Q: The target is a lipocalin-like domain-containing protein from an unclassified Limnohabitans, possibly a single domain of it: MKPSRTWACWITGACLAGLAACSTAPTAAGCAAEDISAEQLVGTWRVTWAGQSMPWTLLLRPHPEHEGSLRGTLMQNPQHFAVAADIEEGEFTMEESHDGQRIAATWLGKLQAGSCGQIITGERQEGSAGQAPQRFEMRSDRLR

The starting design is a 69-residue minibinder: GEKEKQMRVLIKRAARLLGEKSPELGEKLAAALKSGDLAAIAAAVAEAKERYPKLMEHVREEIQKVLNQ

In silico complex, binder last:
């Protein structure tokens, strides 16, 4: 618990008032956004973002080298882009690469409350800072 | 709250990206974070900034953007 607060302080040089609380949270019911694990995001997603006329397919699978992370492909034939992603307490990140080496875009989003791990929304950012973010929506194909 | 959760997921990504560049340094940082040892965390971060400045600057920029929301 304290390491993540301390880590943020060292990286950013700024830290809001520390919160010590919350280890006594009530029993979570089923599939609350905060309780969704990376394993539950494995599978196929239908993805759209601002400026795209056709949806893309995202395939996520467990990351072979980083337990609790995801790896996969964002695709719309014939384009296939490598991705890696993380989920923590309902917050989602993904980076997208076009050459397998450099990050071409980063995605930051949230699991939608009440969606039971099936809908993630947020912003996609191309290139370096200063470009306008693009809203995205991802919908799981797993259960309808 | 929400900013803290966003920062935690961004730190998780940073540890993964660092581990892809140097498994040894990634493990060092992950172990330090798990232990809560502030000195070990600071040492691992300083080494990461020295060896992979572009990666760590990218991480810093993402975290700063969350803080400025």
């Amino acid at each position: 618990m304290k390491p993540s607060r301390t880590w943020a302080c060292w990286i950013t040089g700024a830290c809001l008032a520390g919160l010590a609380a919350c280890s006594t949270a009530p029993t979570a019911a089923g599939c609350a956004a905060e309780d969704i694990s990376a394993e539950q995001l494995v599978g196929t997603w239908r993805v759209t973002w601002a400026g795209q006329s056709m949806p893309w397919t995202l395939l996520l699978r467990p990351h072979p080298e980083h337990e609790g992370s995801l790896r996969g492909t964002l695709m719309q034939n014939p384009q296939h882009f490598a991705v890696a992603a993380d989920i923590e307490e309902g917050e989602f990140t993904m980076e997208e690469s076009h050459d397998g080496q450099r990050i071409a875009a980063t995605w930051l989003g949230k699991l939608q409350a009440g969606s039971c791990g099936q809908i993630i929304t947020g912003e996609r950012q191309e290139g370096s800072a200063g470009q306008a973010p693009q809203r995205f929506e991802m919908r799981s194909d797993r259960l309808r | 709250g929400e900013k803290e959760k966003q920062m935690r997921v961004l730190i998780k990504r940073a540890a993964r990206l660092l581990g892809e560049k140097s498994p040894e340094l990634g493990e060092k940082l992950a172990a330090a974070l798990k232990s809560g040892d502030l000195a070990a965390i600071a040492a691992a971060v300083a080494e990461a900034k020295e060896r992979y400045p572009k990666l760590m600057e990218h991480v810093r920029e993402e975290i700063q953007k969350v803080l400025n929301q």

What does the site look like?

A: The structures and binding changes here all come from computational prediction, with nothing measured in a lab. The site is an acidic stretch of strands and loops, including target D86, E88, E89, E91 and E95. Binder helix 1 lies across it, presenting the basic K5, R8, K12, R13 and R16 around the nonpolar V9, while helix 4 reaches target I103 and T106. Each candidate carries mutations in the binder and is compared with the template, the best design so far.

Q: What does P23→K do in helix 2?

A: Computed binding is about level, so the template stays. Neither proline nor lysine keeps a contact with the target. The pose shifts, and binder E20 loses its packing against target H66 and binder E62 its hydrogen bond to target T106, apparently at little cost.

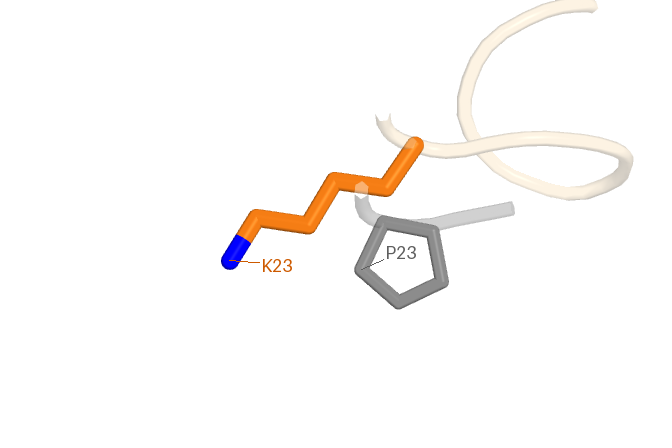
P23→K, with no target residue near enough to draw; close-ups show old side chains in gray, new ones in orange and any target residues in blue. Only one of the repeated predictions is pictured each time, with dashes for its possible hydrogen bonds; only those that persist from model to model count as bonds in the text.

Q: And L38→K/K54→E, in helices 3 and 4?

A: This candidate comes out ahead in the prediction and becomes the template. Neither position steadily touches the target before or after, and binder E20 stops resting on target H66. The contacts don't explain the gain, and neither mutation can be credited alone.

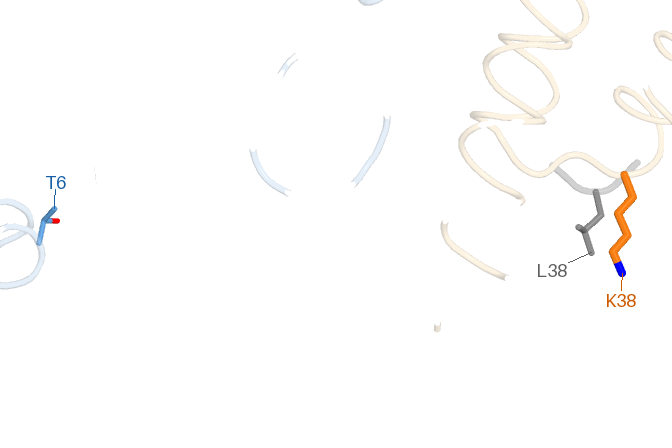
L38→K, with target T6.

Q: What about R13→Q/L17→F in helix 1?

A: It is a large predicted loss. In the template, R13 lies against target T93 and forms a salt bridge with E95, which binder L17 also touches. The candidate cannot be placed reliably on the target. The missing positive charge, the bulkier ring or both could be responsible.

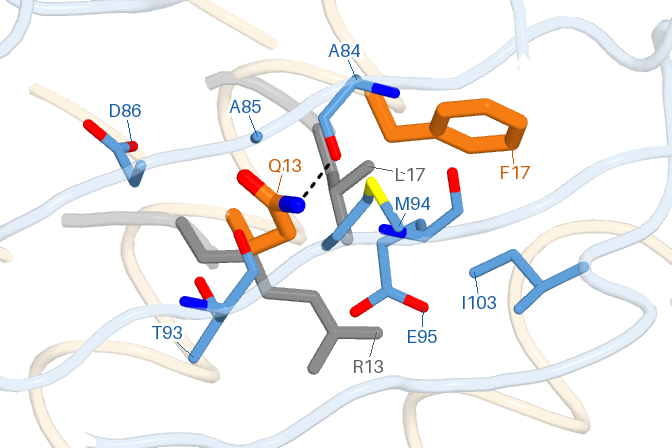
R13→Q/L17→F, with target residues including D86, T93, E95 and I103.

Q: How does Q6→K/K65→H fare?

A: The prediction hardly moves, and the template is kept. In helix 1, K6 retains glutamine's packing against target E91 and adds a salt bridge to it. In helix 4, position 65 trades a glancing contact with target Q125 for one with E123, while binder E2 stops packing against target K110. An extra charge pair does not necessarily improve a candidate.

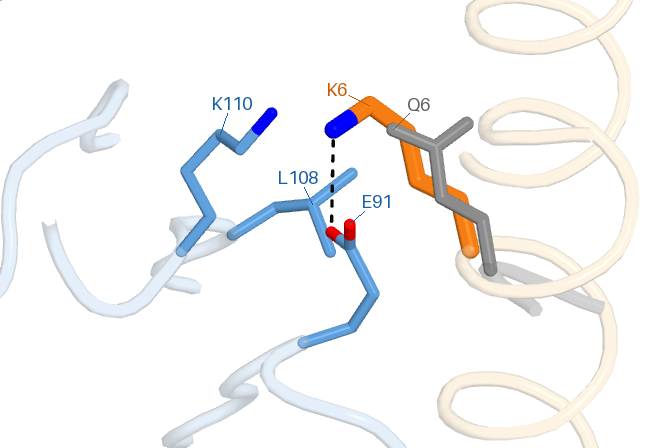
Q6→K, with target E91, L108 and K110.

Q: What happens with V9→I in helix 1?

A: Computed binding goes down, so valine stays. Both side chains sit against target D86, I87, E88, E91 and T93, but their neighbours change. Binder Q6 leaves target E91 and binder K12 loses its hydrogen bond to the backbone of target G68, although binder E20 regains target H66. In this template, the extra carbon may nudge the helix.

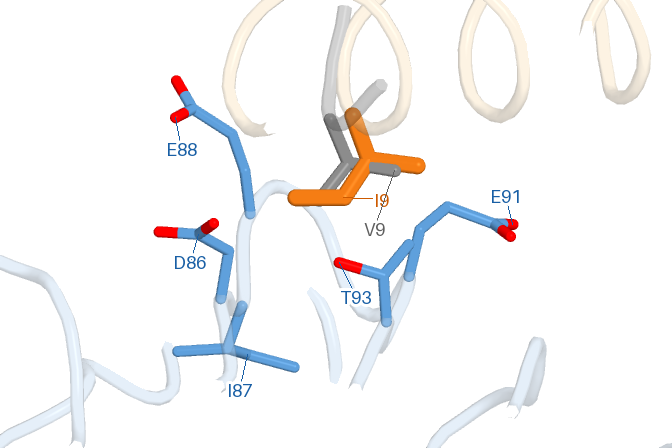
V9→I, with target D86, I87, E88, E91 and T93.

Q: Where does K21→Q/E62→Q land?

A: It gives a predicted gain, and both mutations enter the template. Position 21, in helix 1, has no lasting target contact either way. In helix 4, E62 packs against and hydrogen-bonds to target T106, whereas Q62 only grazes it. Removing a negative charge near an acidic surface might help, but the two mutations are not tested separately.

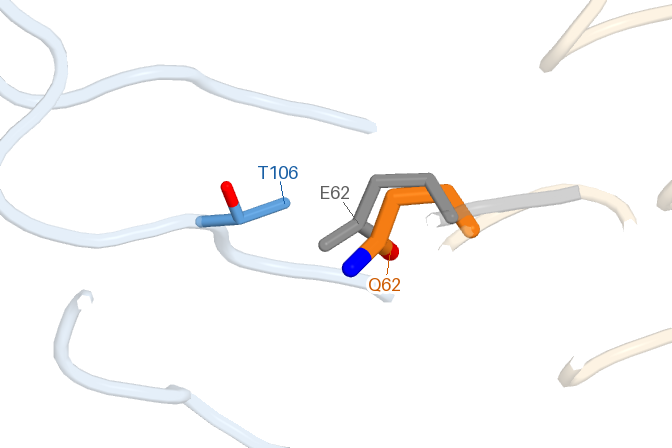
E62→Q, with target T106.

Q: What follows from E2→Y/E20→D, at opposite ends of helix 1?

A: Computed binding drops sharply. Y2 still touches target K110 but cannot keep glutamate's salt bridge to it, though it does remove a like charge beside target E91. The shorter D20 exchanges a hydrogen bond to target H63 for one to H66 and sits near the target's negative E65. The lost bridge or the new repulsion could each contribute.

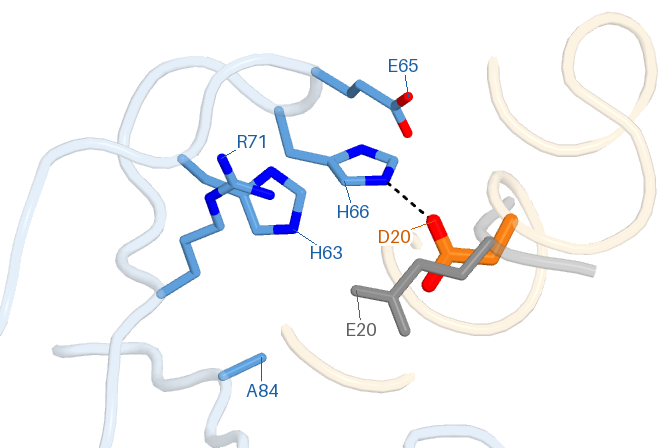
E20→D, with target H63, E65, H66, R71 and A84.

Q: And E27→K in helix 2?

A: It is roughly a tie in the prediction and is not carried forward. Neither residue holds a contact with the target, which probably explains why reversing the charge matters so little.

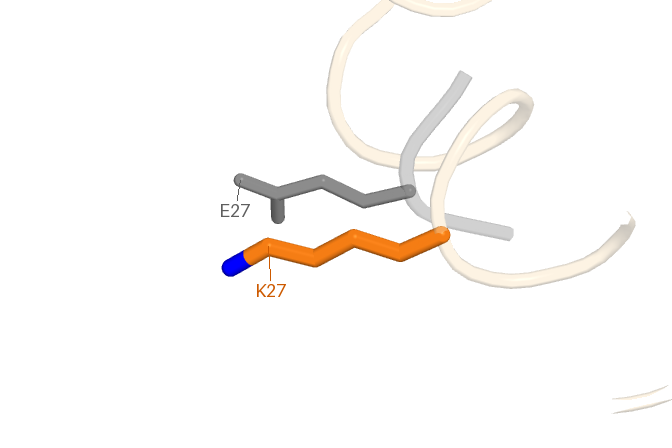
E27→K, with no target residue close enough to show.

Q: How about Q6→A/E20→L?

A: This candidate comes out far behind in the prediction. The template's Q6 rests on target E91, and its E20 hydrogen-bonds to target H63. Alanine has less reach and leucine's side chain cannot hydrogen-bond, so either may matter. No dependable pose emerges from which to read new contacts.

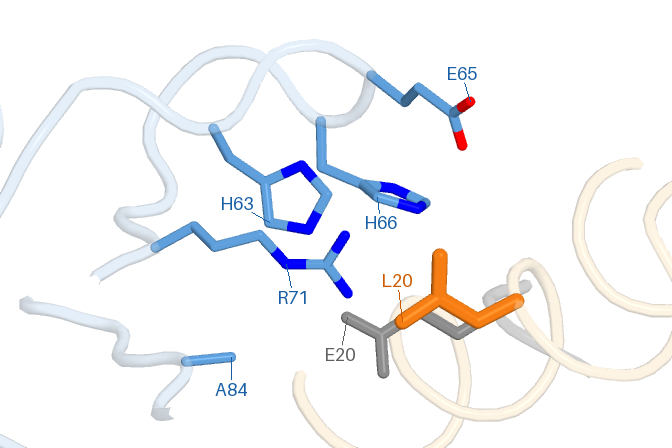
E20→L laid onto the template's pose, with target H63, E65, H66, R71 and A84.

Q: What does K12→Y do in the middle of helix 1?

A: Computed binding falls steeply, and the binder's placement becomes uncertain. K12 hydrogen-bonds to the backbone of target G68 and I87, lies along D86 and forms a salt bridge with E88. A flexible chain with a charged tip suits this cluster of oxygens, and a neutral, rigid ring probably cannot replace it.

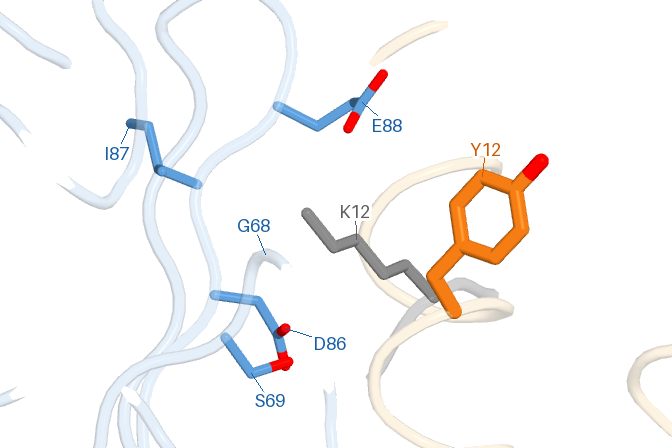
K12→Y laid onto the template's pose, with target G68, S69, D86, I87 and E88.

Q: What is the result of R8→D/K65→V?

A: The predicted loss is large, with no trustworthy pose. In helix 1, R8 forms a salt bridge with target E89, while binder K65 only brushes target Q125. Putting an acid opposite E89 is the likelier cause, though the pair leaves that unproven.

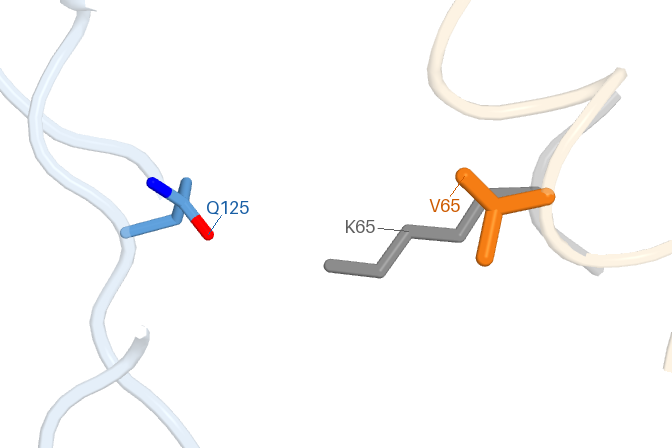
K65→V laid onto the template's pose, with target Q125.

Q: What does V9→I do now that the template carries K21→Q/E62→Q?

A: Computed binding is essentially unchanged, and valine remains. Isoleucine again meets the same target residues as valine. This time the neighbouring contacts survive, and binder R16 gains packing against target D86. The cost of the extra carbon seems to depend on the rest of the design, but it brings no predicted gain in either setting.

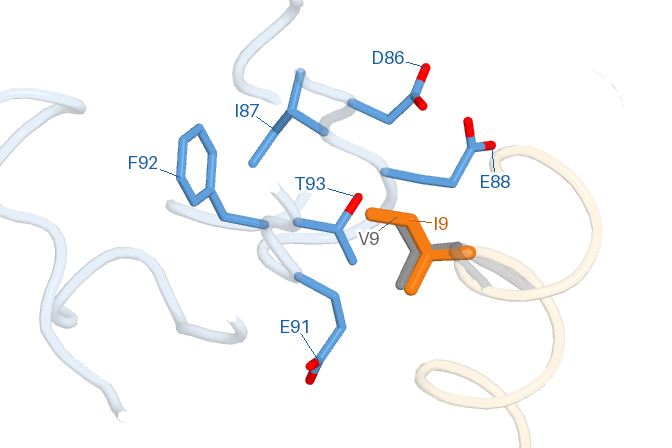
V9→I, with target D86, I87, E88, E91, F92 and T93.

Q: And Q6→N by itself?

A: It falls far behind in the prediction. Q6 reaches target E91, whereas the candidate has no reliable position on the target. Asparagine keeps the amide but is one carbon shorter. Since the candidate with lysine here holds level and the one with alanine loses heavily, length may be what counts, although both of those carry another mutation.

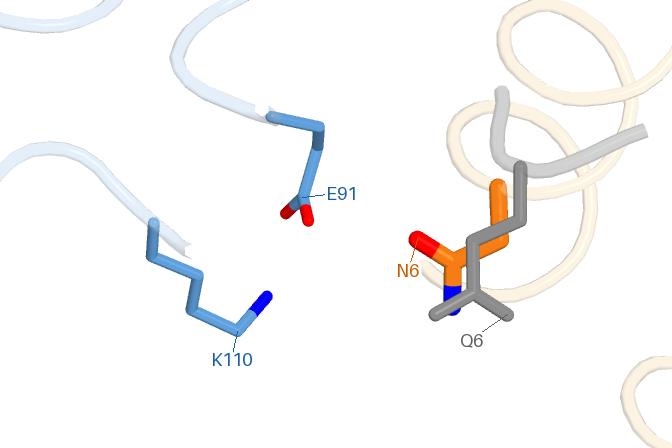
Q6→N, with target E91 and K110.

Q: How does L17→I compare?

A: Computed binding goes down a long way. Leucine leans on target E95, and isoleucine keeps no target contact. Binder R16 also loses target A84, binder E20 its hydrogen bond to target H63, and binder H58 its contact with target I103. Branching nearer the backbone may change how this end of helix 1 sits, even with the same number of atoms.

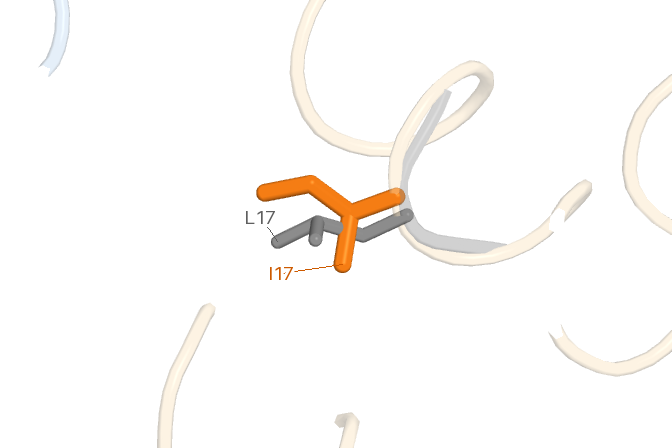
L17→I, with the old binder laid onto the new pose and no target residue near enough to draw.

Q: What about R8→Q/R16→L?

A: That brings a heavy predicted loss and leaves the pose unresolved. In the template, R8 pairs with target E89, while R16 forms salt bridges with target D86 and E95 and lies against H66 and A84. Neutral replacements cannot make those bridges, which plausibly explains the result, but each mutation's share is unknown.

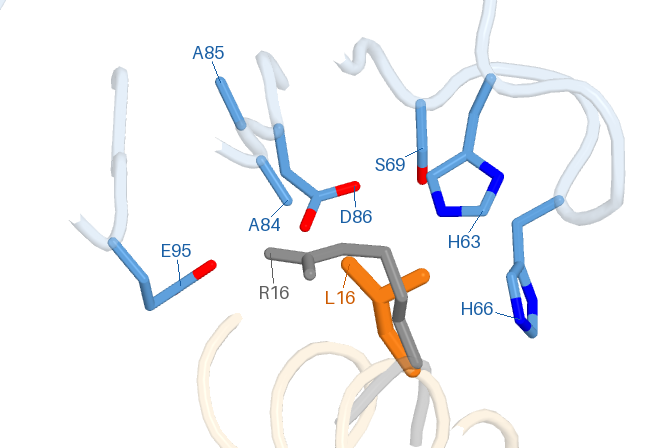
R16→L laid onto the template's pose, with target residues including H66, A84, D86 and E95.

Q: What happens with A15→L in helix 1?

A: Computed binding goes up, and this candidate becomes the template. Neither alanine nor leucine has a steady contact with the target, so the interface offers no direct explanation. The larger side chain might support helix 1 within the binder, but that is conjecture.

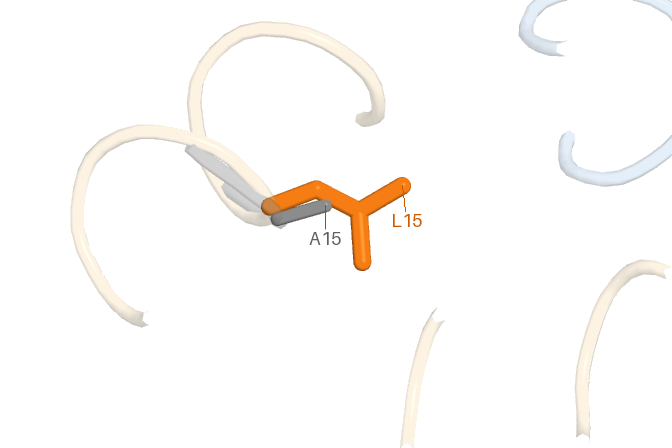
A15→L, with the old binder laid onto the new pose and no target residue within drawing range.

Q: And V9→S/K34→L?

A: The prediction puts it far behind. Of valine's contacts with target D86, I87, E88, E91 and T93, serine keeps only E91, although binder K12 gains packing against target E88. Position 34, in helix 2, makes no lasting target contact either way. A small polar residue probably underfills valine's place, though an effect of L34 cannot be excluded.

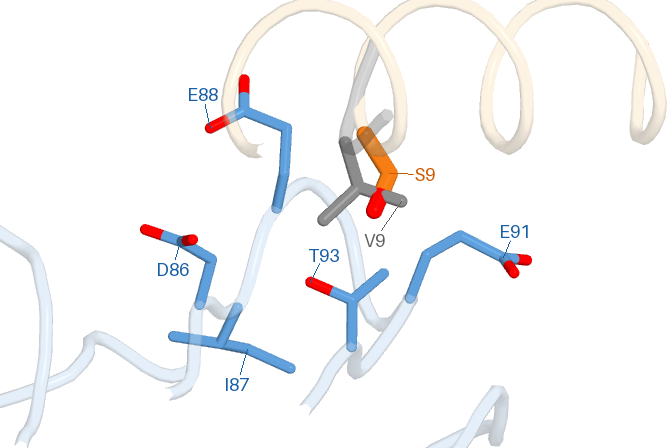
V9→S, with target D86, I87, E88, E91 and T93.

Q: How does A14→V/P23→S fare, in helices 1 and 2?

A: It shows a large predicted loss. Neither position engages the target before or after, so the contacts don't account for it. Valine is less suited to a helix than alanine, and serine loosens a backbone that proline restrains, so a change within the binder is possible.

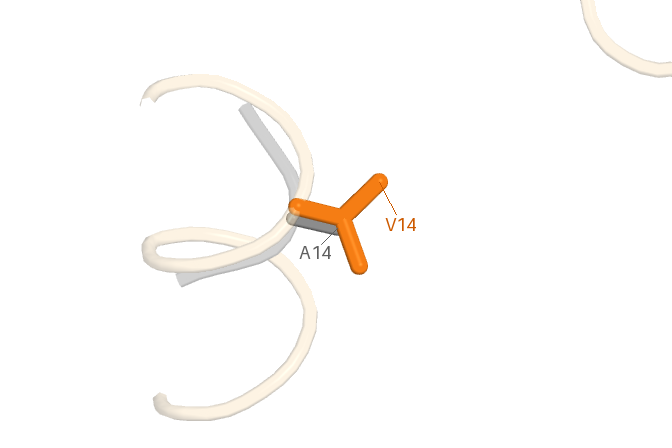
A14→V, with no target residue close enough to show.

Q: Which design is best overall?

A: The template carrying A15→L/K21→Q/L38→K/K54→E/E62→Q, which is far ahead of the start in predicted binding and has a confidently modelled interface: GEKEKQMRVLIKRALRLLGEQSPELGEKLAAALKSGDKAAIAAAVAEAKERYPELMEHVREQIQKVLNQ

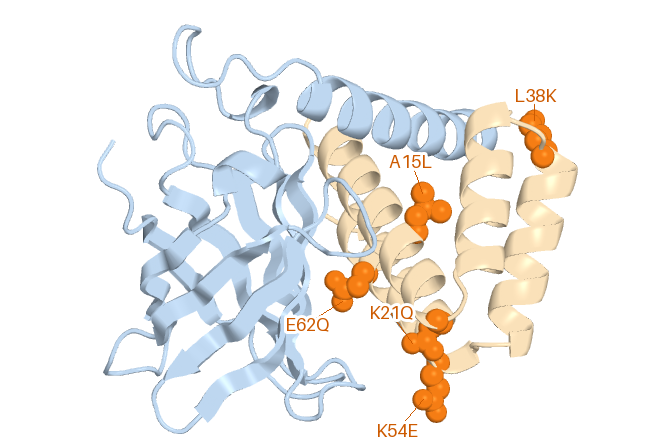
The whole final complex, with the target in pale blue, the binder in pale orange and side chains that differ from the start as orange spheres.

Q: What does this target want from a binder?

A: The predictions favor a helix that lays long, positive side chains along the acidic site. Binder K5 pairs with target E34, R8 with target E89, K12 with target E88 and nearby backbone, R13 with target E95, and R16 with target D86 and E95. The evidence is most direct for K12, since the arginines change only alongside other mutations and K5 is never varied.

Between those charges, shape appears to matter. The predictions favor valine at binder position 9, a side chain as long as glutamine at 6, and leucine at 17. At the edges, binder E2 pairs with target K110, E20 hydrogen-bonds to target H63, and H58 rests on target I103.

They disfavor candidates that neutralize or reverse the basic residues at the interface, shorten position 6, shrink position 9 or replace L17 or E20, even conservatively. The predicted gains come from keeping that face intact while changing peripheral or noncontacting positions, though A14→V/P23→S shows that such positions can also be costly to alter.